User: The target is the phage XkdN-like protein from an unclassified Pelotomaculum.

Target sequence: MEDITLSTGKIVTPREKKGQHHFIERRLLATCMSEGGQNIGGIMSTVTIQTVVGVAAVNGEKMDVPEGLAGVLELMSEFTYDEWNELETKIVA

Starting minibinder: RERLIRWAAGSKRELAALARKLERETGNGRIRRELRALRLEATRAFSDLIDRAEHDPEISDEALQDELVDMVFGFANEFRRLKREANQ

The two are predicted to dock like this:
């Protein structure tokens, strides 16, 4: 798996997903929904969750899988709107 | 329990809307038929989950949530596959 270089120069290291990440993604979506993620409750939020779980590092800084809504939003805040859209496309092909 | 029902109802509406939009936009008859089938299948599945959530107190909230999450991911993946094929 190769690092992803976004058009802005930001470098994202994708996570090598294993079988447990299938479960982790589902649990993370459910947790975000239960914590009041009104804007993360839809069919399209699955792509956001899959992207979040797919980020192992940003510019070399290791990222753990967030455990809830606050962590998801914090990770996303490291990216501009356009950067995040590009990232989703490249991680969730 | 009420939160899960709202989530299921929202997912039902969103998927139906997404599928209908692509049904109107695609020029591929096969893809249109598969989108219609997906929309009807998803609507039935979410409605069944909602009905069970409203009327069967013996099903735990945890079991309903597990089922809902699986449905949301499954239908999202199927919709995304059809959308990619429609663009080919």
């Amino acid at each position: 798996m190769e690092d992803i270089t976004l058009s802005t120069g930001k470098i994202v290291t994708p996570r090598e997903k294993k079988g447990q990440h299938h479960f982790i993604e589902r649990r993370l979506l459910a947790t975000c929904m239960s914590e009041g993620g009104q804007n993360i409750g839809g069919i399209m939020s699955t792509v956001t969750i899959q992207t979040v779980v797919g980020v192992a590092a940003v510019n070399g800084e290791k990222m753990d899988v967030p455990e809830g809504l606050a962590g998801v939003l914090e990770l996303m805040s490291e990216f501009t709107y356009d950067e995040w859209n590009e990232l989703e496309t490249k991680i969730v092909a | 329990r009420e939160r899960l029902i709202r989530w299921a109802a929202g997912s039902k509406r969103e998927l139906a809307a997404l599928a209908r939009k692509l049904e109107r936009e695609t020029g591929n008859g096969r893809i249109r038929r598969e989108l219609r089938a997906l929309r009807l299948e998803a609507t039935r599945a979410f409605s069944d989950l909602i009905d069970r959530a409203e009327h069967d107190p013996e099903i735990s909230d945890e079991a309903l949530q597990d089922e809902l999450v699986d449905m949301v991911f499954g239908f999202a993946n199927e919709f995304r596959r059809l959308k990619r094929e429609a663009n080919q």

All structures and binding outcomes here are computed, not measured.

The first design changes the binder's Ala42 to Gly and Phe73 to Met. Ala42 has no steady target contact, while Phe73, in helix 3, lies against the target's Glu25, Arg26, Leu29, Thr46 and Gln50. Is binding tighter, looser or the same?

Reply: Tighter, by prediction, so this becomes the template, the design carried forward. Gly42 makes no steady contact either. Met73 keeps the target's Glu25, Arg26 and Leu29, and binder Trp7 gains contacts with target Ile40 and Gly41. Flexible methionine may let the helices settle better than a rigid ring does, though neither substitution is tested alone.

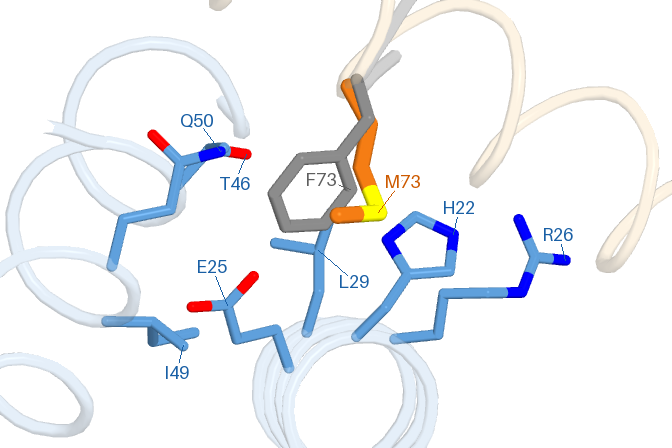
Phe73 to Met, with the old side chain gray, the new one orange, and target residues including Arg26, Leu29 and Thr46 blue. In every panel, a dashed line is a polar contact in that particular model; some don't hold up in repeat predictions, and the text doesn't count them.

User: What do Trp7 to Phe and Met73 to Phe do to the interaction? Trp7, in helix 1, touches the target's Leu29, Met33, Gly41 and Gly42 and hydrogen-bonds to its Ile40 backbone. Met73 touches its Glu25, Arg26 and Leu29.

Reply: They are predicted to loosen it, so the template stays. Phe73 regains target Thr46 and Gln50, but Phe7 loses Leu29 and the hydrogen bond, having no ring NH to donate. Either substitution could be responsible.

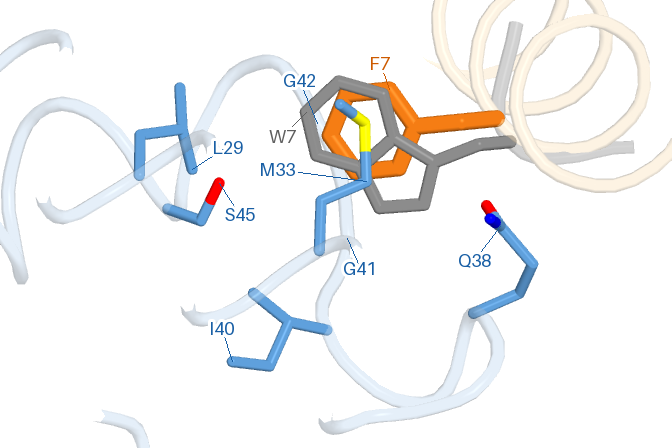
Trp7 to Phe, near target Leu29, Met33 and Ile40.

User: Do Val72 to Thr and Arg80 to Met, both in helix 3, favour binding? Val72 rests on the target's Leu29, Gly42 and Ile43. Arg80 touches its Val47 and Ala93 and hydrogen-bonds to Gln50 and the Ile91 backbone.

Reply: The predictions say they do, and this is the new template. Thr72, shaped much like valine, keeps the same partners. Met80 retains only target Val47, while binder Arg84 gains a hydrogen bond to the target's Glu88 backbone. An uncharged chain may suit Val47 better, but the credit belongs to the pair.

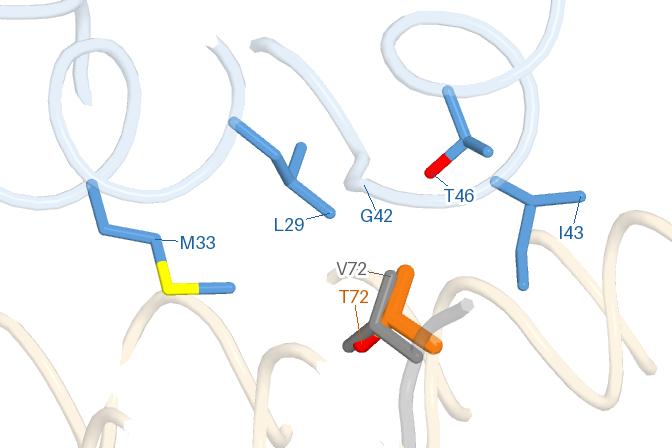
Val72 to Thr, near target Leu29, Gly42 and Ile43.

User: Asp48, in helix 2, has no steady target contact. With Asp48 to Ser, is binding up, down or flat?

Reply: About flat in the model, and the template is unchanged. Ser48 also stays clear of the target, which probably explains the indifference, although binder Met73 loses contact with target Glu25.

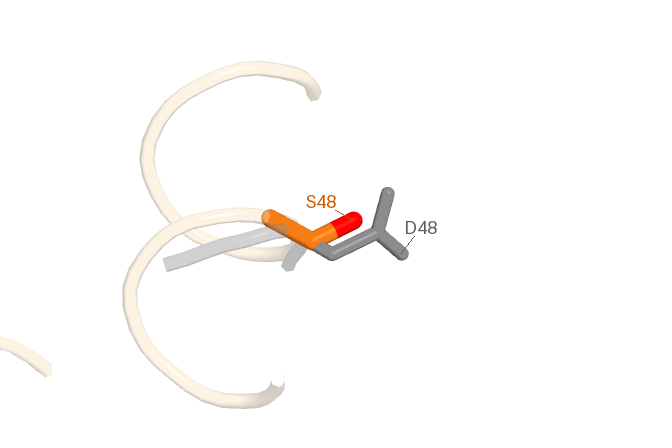
Asp48 to Ser, with no target residue close enough to draw.

User: Would you expect Glu14 to Asp and Leu15 to Val, in helix 1, to help engagement? Glu14 touches the target's Gly41, Ile43 and Met44 and hydrogen-bonds to the backbone of Gly42, Ile43 and Met44. Leu15 leans on Ile43.

Reply: No, they should hinder it severely, and the template stands. No reliable bound arrangement emerges, so there are no new contacts to read. Target Gly42 begins a helix, where exposed backbone NH groups welcome a carboxylate. Aspartate, one carbon shorter, may not reach them, and valine also shortens the neighbouring side chain.

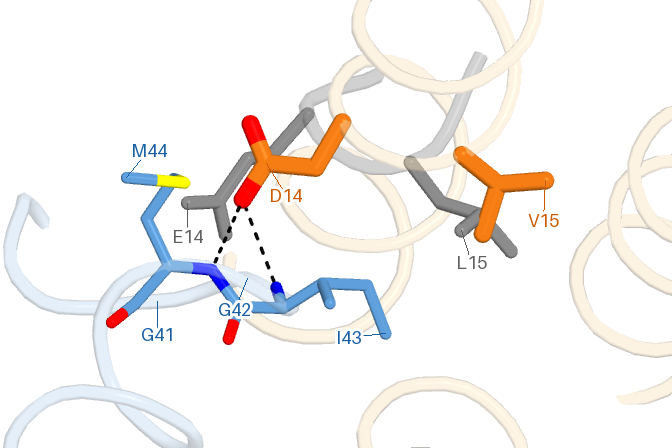
Glu14 to Asp and Leu15 to Val, near target Gly41 through Met44.

User: Does binding go down with Arg3 to Lys and Glu14 to Tyr? Arg3, in helix 1, touches the target's Ser34 and hydrogen-bonds to its Gly36 backbone. Glu14 holds the backbone from Gly42 to Met44.

Reply: Yes, predicted binding falls sharply, so the template remains. The binder cannot be placed with confidence. Lysine preserves the charge at position 3, whereas tyrosine swaps a carboxylate for a bulky ring, making it the likelier cause.

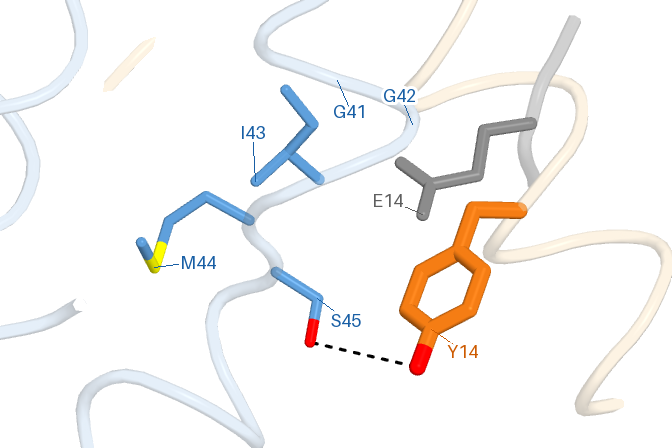
Glu14 to Tyr, near target Gly41 through Ser45.

User: What is the verdict on Glu14 to Tyr with Leu68 to Trp? Glu14 makes those same backbone bonds, and Leu68, in helix 3, touches target Met33.

Reply: Far looser, as modelled, and neither is kept. Again there is no trustworthy docked position. Tryptophan might crowd target Met33, but losing the glutamate is what this design shares with the previous two.

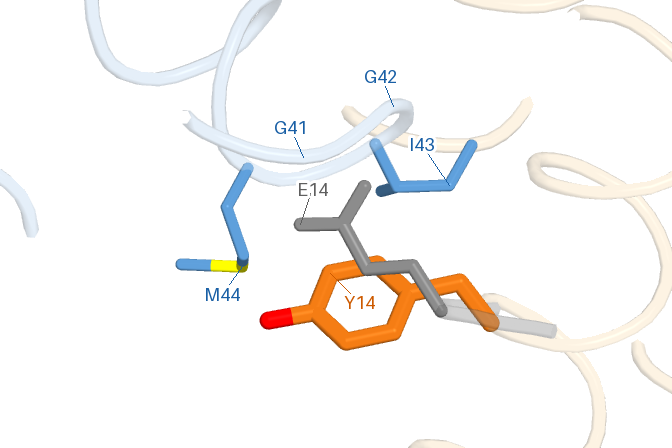
Glu14 to Tyr, beside target Gly42, Ile43 and Met44.

User: How do Glu14 to Ile and Asp70 to Gln affect the interaction? Glu14 binds the start of that target helix, and Asp70, in helix 3, forms a salt bridge with target Arg26.

Reply: They are predicted to loosen it greatly, leaving the template as it is. The binder's placement is uncertain. Isoleucine's side chain cannot hydrogen-bond, and neutral glutamine cannot form a salt bridge, so two polar anchors probably go at once.

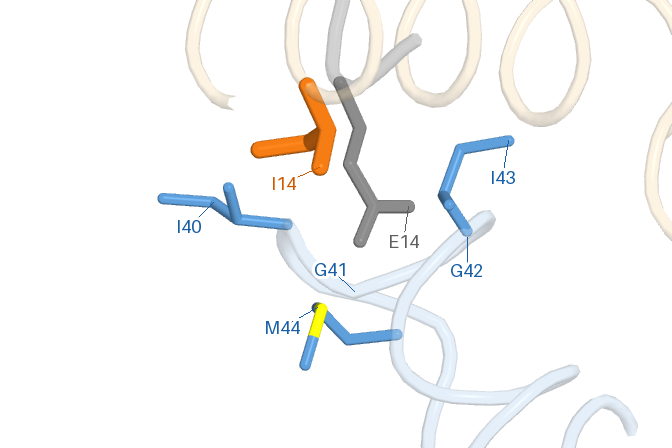
Glu14 to Ile, near target Ile40 through Met44.

User: In helix 3, Phe75 only grazes target Ile43, and Lys83 only grazes target Thr89. Do Phe75 to Ala and Lys83 to Arg favour or disfavour binding?

Reply: They disfavour it in the prediction and are dropped. Both new residues remain marginal contacts, yet binder Arg84 loses its hydrogen bonds to the backbone of target Glu88, Thr89 and Ile91. The effect seems indirect: Phe75 may support the binder's own packing, or Arg83 may disturb its neighbour.

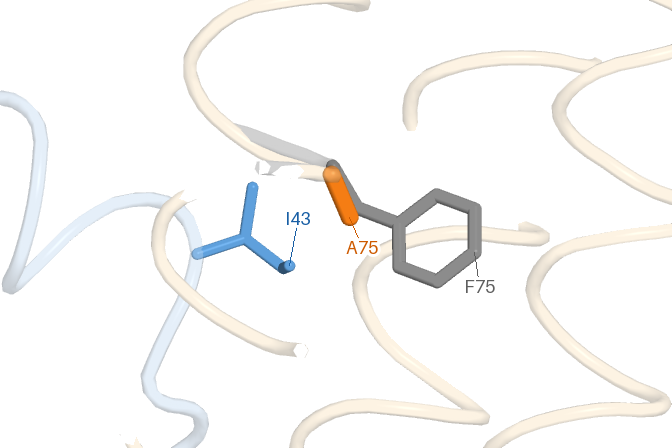
Phe75 to Ala, near target Ile43.

User: Ser11, in helix 1, hydrogen-bonds to the backbone of target Gly42. Up, down or flat for Ser11 to Thr?

Reply: Up, by prediction, and this becomes the template. Thr11 keeps the bond and adds packing against target Gly42 and Ile43. Its extra methyl group probably fills a little space while the hydroxyl does the same job. This lone substitution comes out ahead even though binder Arg3 and Trp7 shed some contacts.

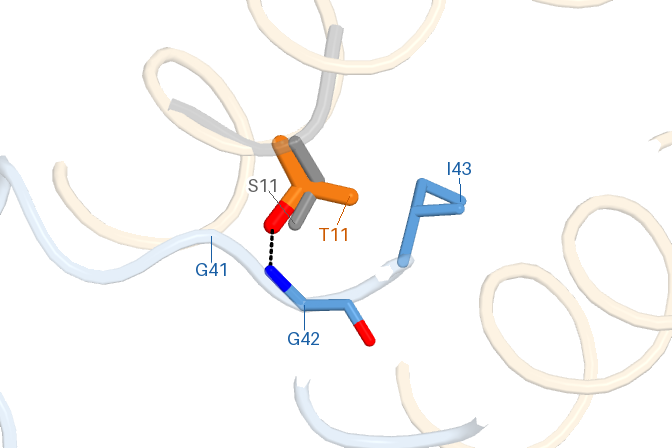
Ser11 to Thr, near target Gly41, Gly42 and Ile43.

User: Should Glu14 to Asp with Leu15 to Ile help engagement? Glu14 touches target Gly41 and Ile43 and bonds to the backbone from Gly42 to Met44. Leu15 touches Ile43.

Reply: No, it should hinder engagement badly, so the template holds. Ile15 still meets target Ile43, but Asp14 merely brushes Ile40, Gly41 and Gly42, without the backbone bonds. Binder Thr11 loses its hydrogen bond too. This suggests that the charge needs glutamate's reach.

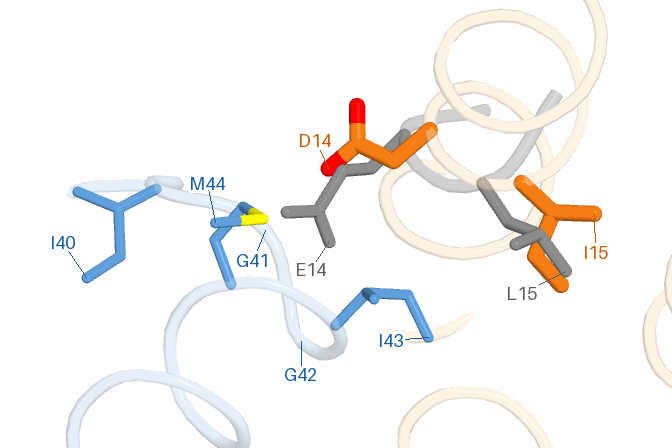
Glu14 to Asp and Leu15 to Ile, near target Ile40 through Met44.

User: Glu85, near the end of helix 3, has no steady target contact. Does binding drop after Glu85 to Leu?

Reply: No, predicted binding stays about level, and the template keeps Glu85. Leucine finds no partner either, so its hydrophobic surface likely adds nothing. Binder Gln65 slips off target Met33 with little apparent cost.

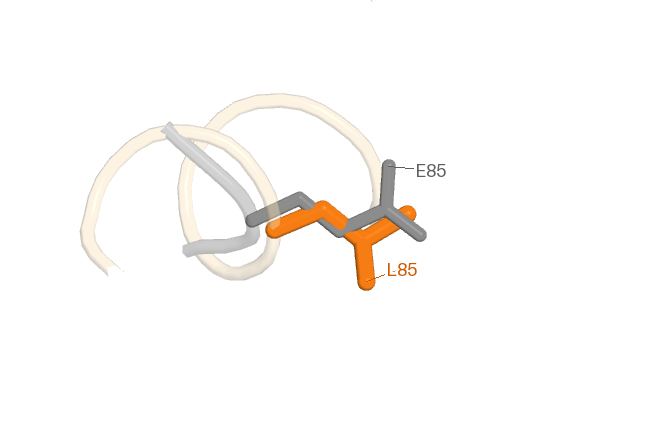
Glu85 to Leu, with no target residue within drawing range.

User: Lys12, in helix 1, also lacks a steady target contact. Tighter, looser or the same with Lys12 to Arg?

Reply: About the same, as computed, so Lys12 stays. Arginine keeps the positive charge and makes no lasting contact, presumably leaving the interface undisturbed.

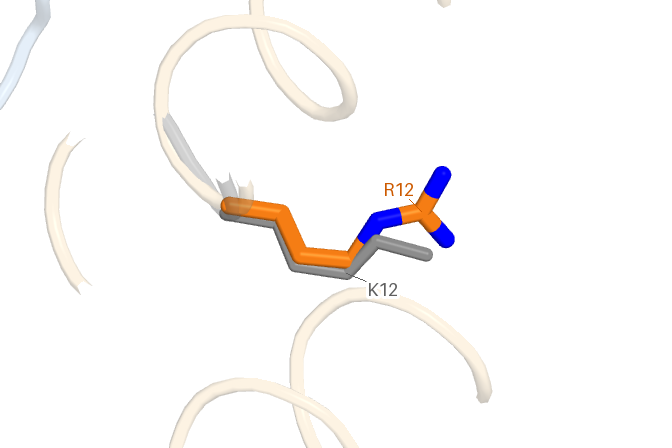
Lys12 to Arg, with no target residue near enough to show.

User: What do Glu14 to Asp and Thr72 to Val do to the interaction? Glu14 bonds to the target backbone from Gly42 to Met44, and Thr72 touches target Leu29, Gly42 and Ile43.

Reply: They loosen it greatly in the model, and the template is retained. Asp14 touches only target Gly41, without the backbone bonds, and Val72 keeps Leu29 and Gly42 but loses Ile43. Since earlier templates tolerate Val72, the shortened acid is the stronger suspect.

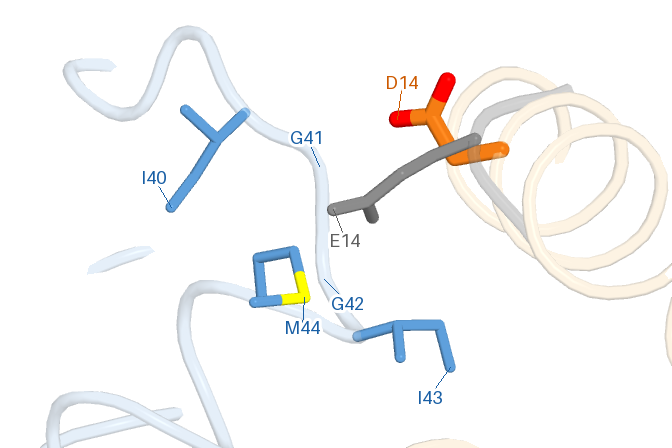
Glu14 to Asp, near target Gly41, Gly42 and Ile43.

User: Do Thr72 to Phe and Met73 to Ser favour binding? Thr72 sits against target Leu29, Gly42 and Ile43, and Met73 against Arg26, Leu29 and Thr46.

Reply: They are predicted to disfavour it and are not carried forward. Phe72 touches only target Gly42, and Ser73 scarcely reaches Thr46. Binder Arg3, Leu68 and Val69 each lose a contact, though Val69 picks up target Leu29. Plausibly the ring is too large for its space and serine too small to cover the patch.

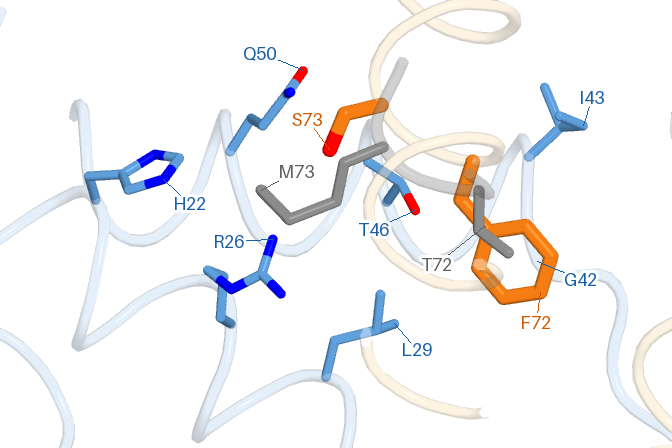
Thr72 to Phe and Met73 to Ser, near target Arg26, Leu29, Gly42 and Thr46.

User: Up, down or flat for Met73 to Asn with Phe75 to Tyr? Met73 covers target Arg26, Leu29 and Thr46, while Phe75 just brushes Ile43.

Reply: Far down, by prediction, so the template stays. Asn73 hydrogen-bonds to target Gln50 but gives up methionine's packing, probably a poor trade. Tyr75 still only brushes target Ile43, and binder Arg84 loses its backbone bonds, as in the other design that replaces Phe75. Both substitutions may contribute.

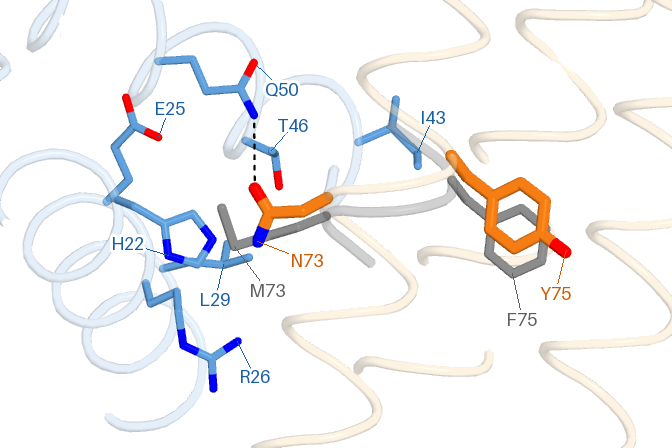
Met73 to Asn and Phe75 to Tyr, near target Leu29, Ile43, Thr46 and Gln50.

User: Which design is best overall, and what does this target want?

Reply: The best carries Ser11 to Thr, Ala42 to Gly, Val72 to Thr, Phe73 to Met and Arg80 to Met. It is predicted to bind far better than the start, with a confidently modelled interface.

Final sequence: RERLIRWAAGTKRELAALARKLERETGNGRIRRELRALRLEGTRAFSDLIDRAEHDPEISDEALQDELVDMTMGFANEFMRLKREANQ

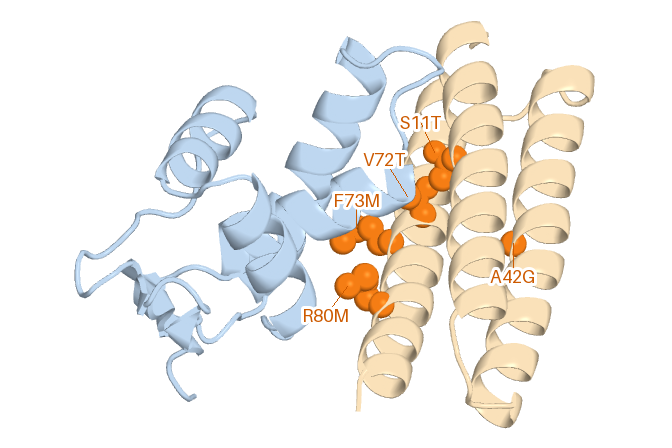
The final complex, with the target pale blue, the binder pale orange, and side chains that differ from the start as orange spheres.

The predictions favour a glutamate at binder position 14, long enough to reach the target backbone from Gly42 to Met44. Every design replacing it fares far worse, although each carries a second substitution. Beside it, Thr11 supplies both a hydrogen bond and packing, while Leu15 and Leu18 cover target Ile43.

Around the target's Leu29 and Met33, they favour the binder's large Trp7, compact Thr72 and flexible, nonpolar Met73, supported by Leu68 and Val69. Binder Met80 meets target Val47. The polar links run from binder Asp70 to target Arg26, Asn77 to Gln50, and Arg84 to the backbone of Glu88, Thr89 and Ile91.

The substitutions tried at binder positions 12, 48 and 85 make little predicted difference. The predictions argue chiefly against shortening or neutralising Glu14 and, on evidence from paired substitutions, against a bulky ring at 72, a short polar residue at 73, or replacing Phe75.